# Fitting a nanobody to archaeal SepF

An arginine stood out on a strand of the archaeal cell division protein SepF, between an acidic loop and a largely hydrophobic helical surface. Together they formed the binding site for a designed nanobody. All structures and binding outcomes described here were computed, not measured.

Target sequence: MQKTESPTYLKAITIRDQSDIHSIKDDMKKNMILILRVTPLAQKDVEQLRKLVEELYAQAKNFNADIARLGEERIIVTPPGVKIWKPEYDLK

Starting nanobody: QLQLVESGGGLVQAGGSMRLSCAASRNYNILYMGWHRQAPGKQRELVAKILLVGIDYADSVKGRFTISRDNTKNTVYLQMNSLKVEDTAVYYCAAKEFGEDYDYWGQGTQVTVSS

Structure prediction before any mutation:
């Protein structure tokens, strides 16, 4: 029996400039998990990083995608159907 | 929702040092945290902020103040060295979460620098 499903991809992207937002938004439409390393942009211009993150959040909301901080250097974005587990979900 | 609790303020002599702490009730969704201050009769001004690994300081405090974060305690610190009388103000912790329209603010802590 031949497998007919393609894998769900995870893609790592380093963000160096606010203009990188355009390719990231395109990638968000491709049903991928995105790991975004923000360190170069954060060290260059904190305000540009803030604007980029707010735009990514708005895009994620529009697509019913999920977005969260992943440590100090990264942001994770997930496609619809993949949710990021939040600490308050734990039933200690 | 998100709660911020400042501590560490008080009276200090000029040239001295003081460390402020701000504990947040959660950490997973915070876009940035930072410190603002308001001197009597003046507008509230940014002192320092951390946005992910990005750090930004007001020009008036560069080289004297250091912001840092301990993610295991959801706490941000402001180390203030070489304090001047001009640093006298109420210091407020501020934070913003992803997708929120508001900044969250602590209650403020008084820092008084005496000559």
């Amino acid at each position: 029996m031949q497998k007919t499903e393609s894998p769900t991809y995870l893609k790592a992207i380093t963000i160096r400039d606010q203009s990188d937002i355009h390719s990231i938004k395109d990638d968000m439409k491709k049903n991928m998990i995105l790991i975004l390393r923000v360190t170069p942009l954060a060290q260059k211009d904190v305000e540009q990083l803030r604007k980029l993150v707010e735009e990514l959040y708005a895009q994620a909301k529009n697509f019913n995608a999920d977005i969260a901080r992943l440590g100090e250097e990264r942001i994770i974005v997930t496609p619809p159907g993949v949710k990021i587990w939040k600490p308050e979900y734990d039933l200690k | 929702q998100l709660q911020l609790v400042e501590s560490g303020g008080g009276l200090v002599q000029a040239g001295g040092s003081m460390r402020l702490s701000c504990a947040a009730s959660r950490n997973y969704n915070i876009l940035y945290m930072g410190w603002h201050r308001q001197a009597p009769g003046k507008q509230r001004e940014l002192v320092a902020k951390i946005l992910l690994v990005g750090i930004d300081y007001a020009d008036s405090v560069k080289g004297r103040f250091t912001i840092s974060r301990d993610n295991t305690k959801n706490t941000v610190y402001l180390q203030m060295n070489s304090l001047k009388v001009e640093d006298t103000a109420v210091y407020y912790c501020a934070a913003k979460e992803f997708g929120e329209d508001y900044d969250y603010w602590g209650q403020g802590t008084q820092v008084t620098v005496s000559s």

Residues are numbered sequentially along each chain, not by an antibody scheme. In the starting model, that arginine, target Arg69, lay against Leu52 of the binder's CDR2 loop. CDR1 reached target Lys86 through Glu88, and CDR3 met the helix bearing target Val53, Glu54 and Tyr57. Each design was made from the running best, initially this nanobody.

## The hydrophobic center and its borders

Predicted binding for Leu31Trp/Leu52Asp was far weaker than for the running best. Binder Leu31 had rested against target Val53, and Leu52 against target Val38, Arg69 and Ile75. The design could not be placed reliably. Burying a carboxylate among hydrocarbon side chains is costly, and tryptophan may have been too large, but the effects were not separated.

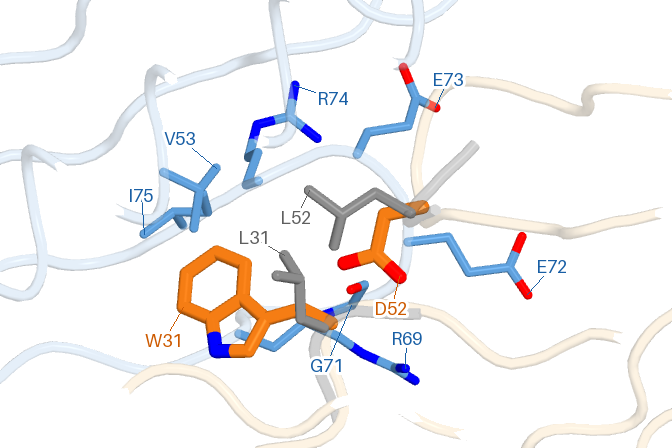
Leu52Asp and Leu31Trp are overlaid on the earlier pose, old side chains gray and new ones orange, with target residues including Val53, Arg69 and Ile75 in blue. These views use one predicted model apiece and draw its polar contacts as dashes; the text follows the consensus of the predictions, so the two can differ.

The complex bearing Tyr28Arg/Gly54Tyr was predicted to be much looser. Binder Tyr28 had lain along target Lys86, Pro87 and Glu88, hydrogen bonding to the glutamate, while Gly54 grazed target Ala42 and Val46. No dependable arrangement emerged. Arginine may have suited the neighboring lysine poorly, or tyrosine may have lacked room in glycine's place.

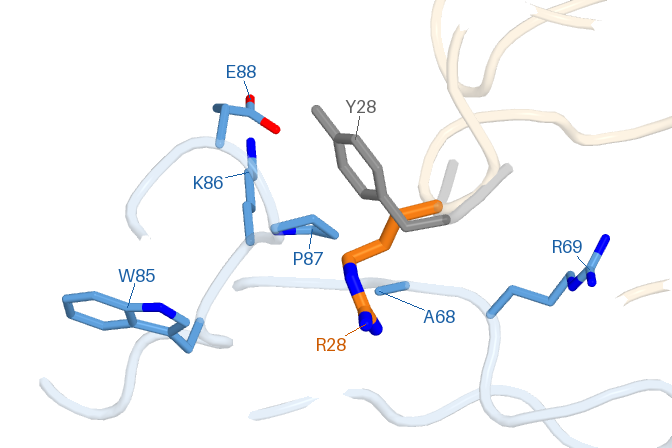
Tyr28Arg is overlaid on the earlier pose beside target Lys86, Pro87 and Glu88.

Asn29Tyr/Gly54Asn sharply reduced computed binding. Binder Asn29 had made no steady contact, and Gly54 only slight ones, so lost contacts did not explain why the model failed to settle. Backbone shape may have mattered, since glycine and asparagine can adopt turns that most residues resist.

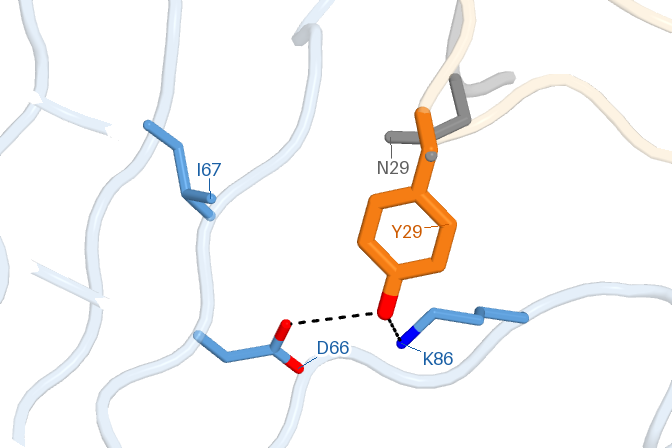
Asn29Tyr is shown with target Asp66, Ile67 and Lys86.

Leu51Trp/Leu52Lys/Phe98Ile was a large predicted setback. Binder Leu51 had nestled against target Val46, Leu49 and Arg50, Leu52 beside target Arg69, and Phe98 against target Val53 and Tyr57. The new placement was uncertain. Extra bulk against the helix or a positive charge beside the arginine could have been responsible, though no single change could be blamed.

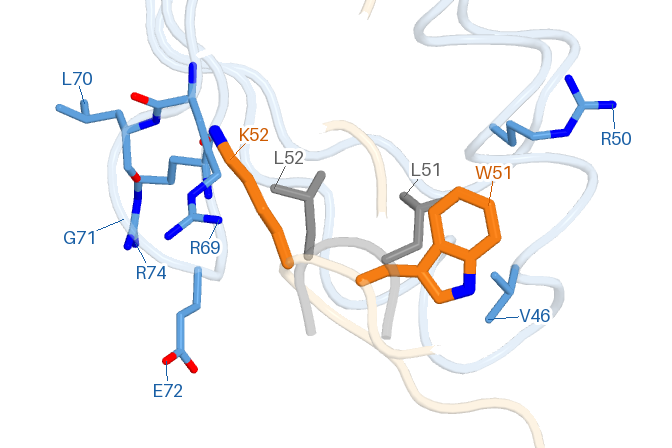
Leu52Lys and Leu51Trp are overlaid on the earlier pose near target Val46, Arg50 and Arg69.

## The acidic loop and the surface beneath CDR3

Predicted binding for Val53Ile/Lys96Arg was stronger, and this design became the running best. Binder Ile53 kept valine's contacts with target Thr39, Glu72 and Glu73, including the backbone hydrogen bond to Glu72. Binder Arg96 preserved the salt bridge to target Glu54, although it approached the like-charged target Arg50. The contacts did not plainly explain the gain; slightly larger side chains may have fitted the same partners better.

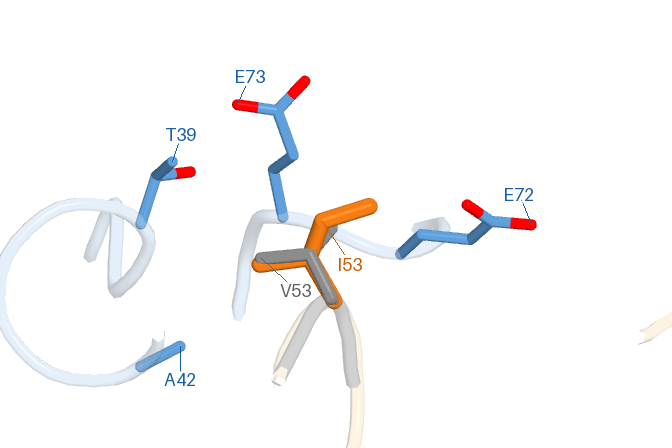
Val53Ile is shown with target Thr39, Ala42, Glu72 and Glu73.

The complex bearing Phe98Ile/Gly99Asn/Asp103Tyr was predicted to be tighter, and all three changes were carried forward. In the running best, binder Phe98 had touched target Val53, Tyr57, Arg69 and Ile75. Isoleucine kept Val53 and Ile75 but exchanged the others for target Ile67 and Ala68. Binder Asn99 brushed target Tyr57, Ile67 and Lys86, while position 103 still had no steady partner.

Elsewhere, binder Asn29 now met target Ala68 and hydrogen bonded to the backbone of target Arg69. Binder Tyr28 regained its starting bond to target Glu88, and Arg96 no longer crowded target Arg50. The smaller residue at 98 may have let CDR1 settle against the strand, but the gain belonged to the combination.

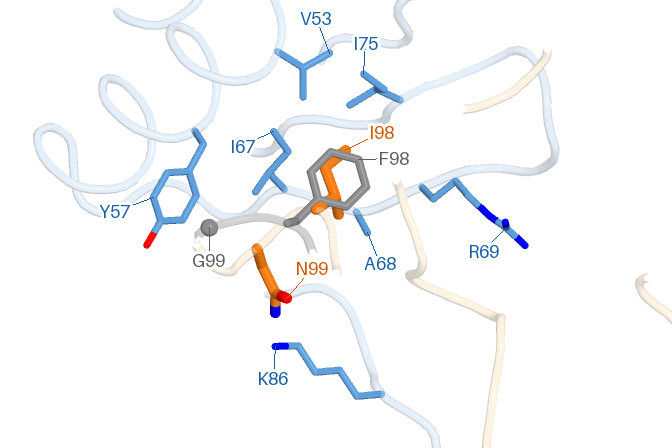
Phe98Ile and Gly99Asn are shown with target Val53, Tyr57, Ile67, Ala68 and Ile75.

## The strand edge and the rim

Tyr28Phe/Tyr103Leu reduced computed binding. Lacking a hydroxyl, binder Phe28 lost the hydrogen bond to target Glu88. It kept target Pro87 and added target Ala68, Ile84, Lys86 and a backbone hydrogen bond to Arg69. Position 103 remained without steady contact. The added packing may not have repaid the lost polar bond, although the leucine could also have contributed.

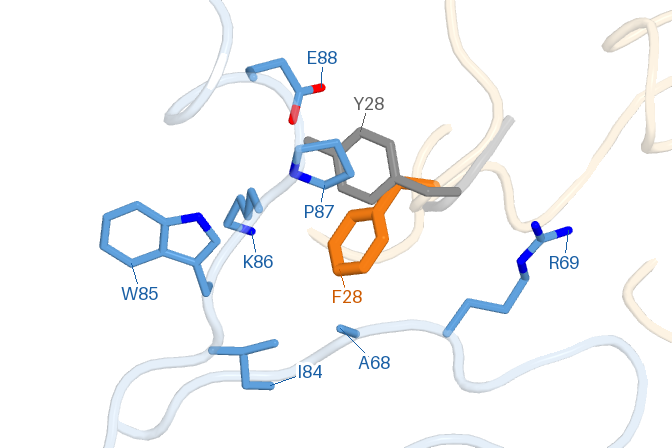
Tyr28Phe is shown with target Ala68, Ile84, Lys86, Pro87 and Glu88.

Glu100Trp/Asp101Trp was a major predicted setback. Binder Asp101 had leaned on target Tyr57, which Glu100 only skimmed. With tryptophans there, no trustworthy placement was found. This edge of CDR3 may have lacked room for the large rings, or benefited from its negative charge.

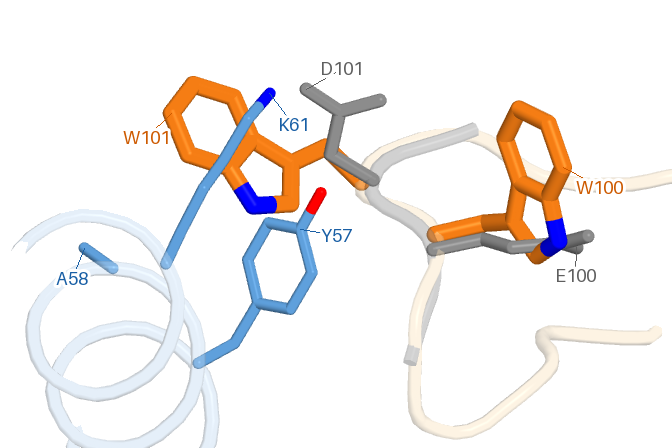
Asp101Trp and Glu100Trp are overlaid on the earlier pose near target Tyr57, Ala58 and Lys61.

Predicted binding for Ile30Val/Asn99Phe fell far below that of the running best. Binder Ile30 had hydrogen bonded through its backbone to target Arg69, and Asn99 had lightly touched target Tyr57, Ile67 and Lys86. The new geometry was unresolved. Valine retains the same backbone groups, so altered loop packing or the bulk of phenylalanine seemed plausible causes.

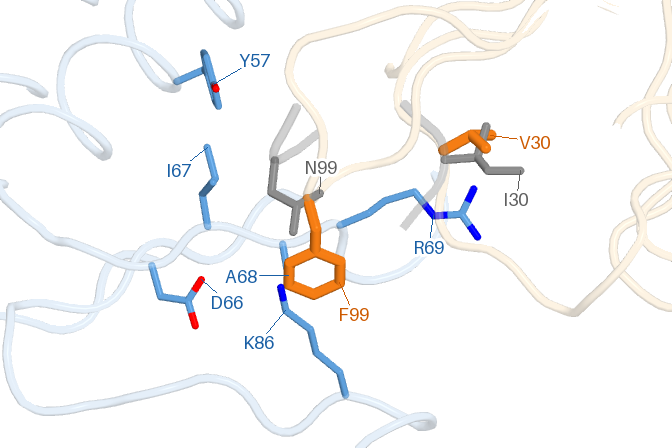
Asn99Phe and Ile30Val are overlaid on the earlier pose near target Tyr57, Ile67, Arg69 and Lys86.

The complex bearing Ile55Met/Asp56Tyr/Glu100Phe was predicted to be looser. Binder Asp56 had rested on target Val46, whereas tyrosine found no steady partner. Binder Met55 and Phe100 made only the glancing contacts of their predecessors, with target Val46 and Tyr57 respectively. The added hydrophobic surface apparently bought no new packing.

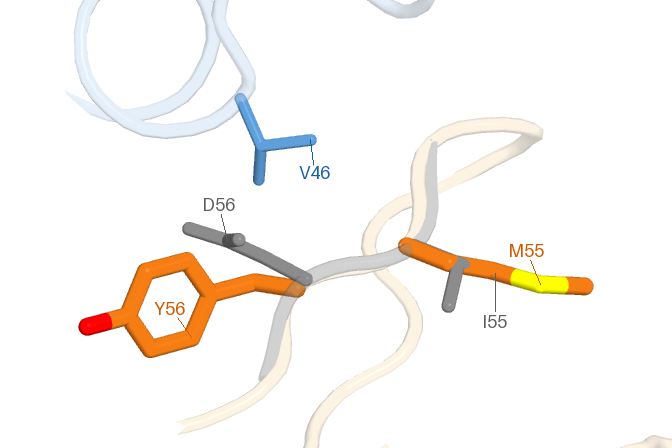
Asp56Tyr and Ile55Met are shown with target Val46.

Tyr28His/Asn29Trp greatly reduced computed binding. Binder His28 merely grazed target Arg69 and Pro87 and lacked tyrosine's bond to Glu88. Binder Trp29 lay against target Ala68 and Lys86 but lost asparagine's bond to the Arg69 backbone. Again, new packing seemed a poor substitute for well-placed hydrogen bonds.

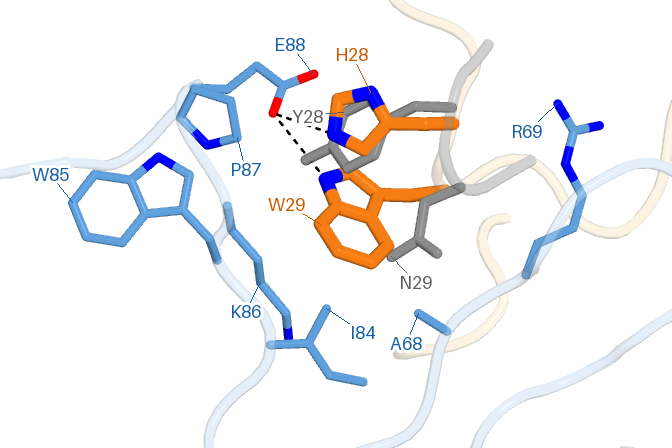
Asn29Trp and Tyr28His are shown with target Ala68, Arg69, Lys86, Pro87 and Glu88.

## Where CDR1 and CDR2 meet the target

Leu31Val/Gly54Pro was a severe predicted setback. Binder Leu31 had touched target Val53, and Gly54 had sat lightly against target Ala42 and Val46. The model gave no convincing complex. Proline restricts the backbone and removes its amide hydrogen, so it may have distorted the CDR2 turn.

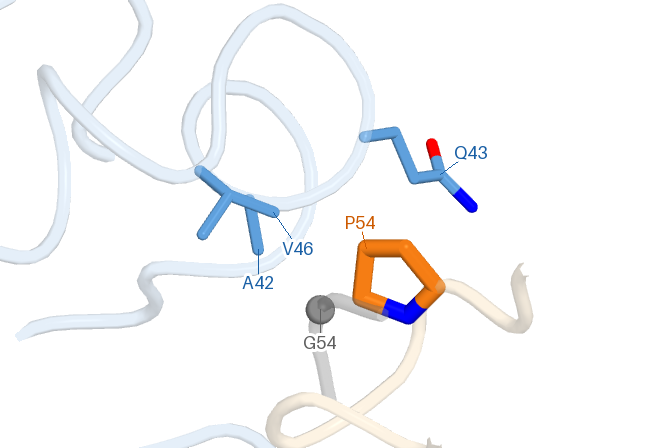
Gly54Pro is shown with target Ala42, Gln43 and Val46.

Predicted binding for Leu31Val/Lys49Val was stronger, making this design the running best. Binder residue 31 switched from target Val53 to target Arg69, and that arginine no longer lay close to the binder's own Arg69. Binder Val49 gave up lysine's salt bridge to target Glu47 and only brushed target Val46. Relief of charge repulsion may have outweighed that loss. Because Leu31Val was tolerated here, proline became the likelier cause of the preceding setback.

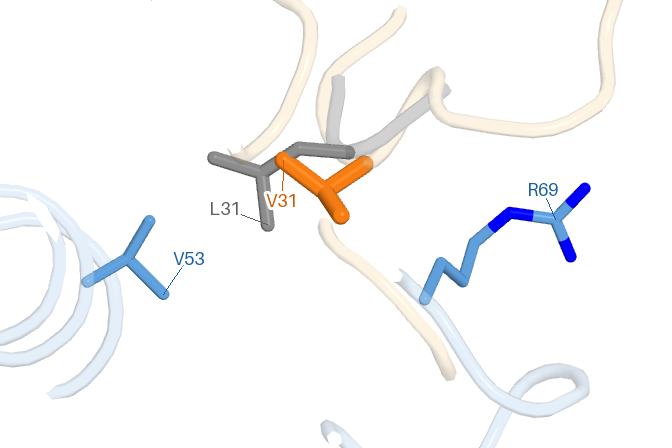
Leu31Val is shown with target Val53 and Arg69.

The complex bearing Tyr32Asn/Ile53Leu was predicted to be far looser. Binder Tyr32 had only skimmed target Arg50, whereas Ile53 had fitted against target Thr39, Glu72 and Glu73. No reliable orientation remained. Unlike leucine, valine and isoleucine branch next to the backbone, which may have supported the backbone bond to target Glu72. Losing the aromatic ring could also have unsettled the binder's loops.

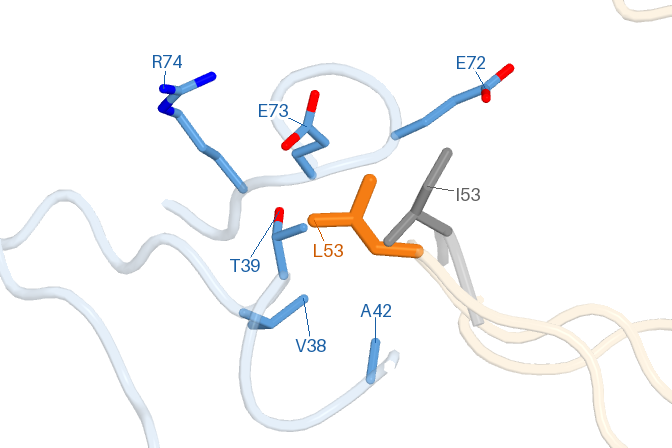
Ile53Leu is overlaid on the earlier pose near target Thr39, Glu72 and Glu73.

Gly54Asn/Tyr103Asp cut computed binding steeply. Binder Asn54 pressed against target Ala42 and Val46, hydrogen bonding to the Ala42 backbone, while Asp103 lost tyrosine's faint contacts with target Arg50 and Glu54. Binder Val31 gained target Val53, but Leu52 traded target Ile75 for Leu49, and Ile53 lost its packing against target Glu72. The asparagine may have made its contacts by displacing its neighbors, although its effect was not isolated.

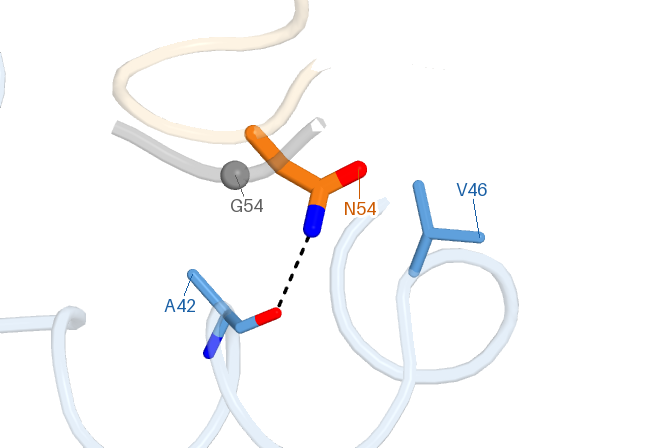
Gly54Asn is shown with target Ala42 and Val46.

Tyr28Phe/Asn29Ile/Glu100Leu was a large predicted step backward. The changes removed the binder groups that had hydrogen bonded to target Glu88 and the Arg69 backbone, along with a charge near target Tyr57. The design could not be positioned with confidence, consistent with a need for polar side chains in this part of CDR1.

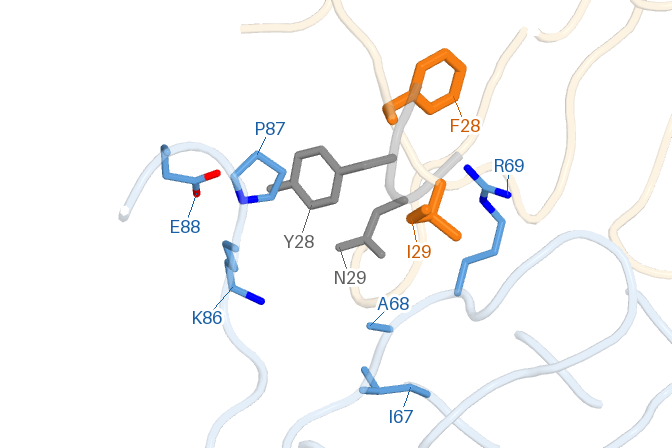
Asn29Ile and Tyr28Phe are overlaid on the earlier pose near target Ala68, Arg69, Pro87 and Glu88.

## The whole interface

The overall best design carried Leu31Val/Lys49Val/Val53Ile/Lys96Arg/Phe98Ile/Gly99Asn/Asp103Tyr. Its interface was modelled with confidence, and its predicted binding far exceeded that of the starting nanobody.

Final sequence: QLQLVESGGGLVQAGGSMRLSCAASRNYNIVYMGWHRQAPGKQRELVAVILLIGIDYADSVKGRFTISRDNTKNTVYLQMNSLKVEDTAVYYCAAREINEDYYYWGQGTQVTVSS

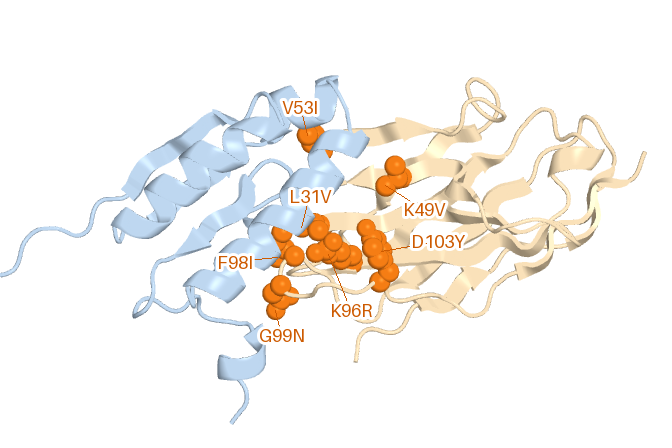
The final complex is shown with the target pale blue, the binder pale orange and side chains that differ from the start as orange spheres.

The predictions favored a binder with an aliphatic center: Leu51 against the target helix, Leu52 and Ile98 around target Ile75, Val31 beside target Arg69, and a beta-branched residue at 53 against the acidic loop. Around it they favored specific polar partners. Binder Tyr28 bonded to target Glu88, Asn29 and the CDR1 backbone to target Arg69, Arg96 to target Glu54, and framework Arg69 and Asn71 to target Glu72.

They disfavored designs that put a charge at binder position 52, replaced Gly54, stripped the hydrogen bonds from Tyr28 or Asn29, or placed large aromatic rings at 99 through 101. Because every design combined changes, each preference remained an inference about a predicted complex.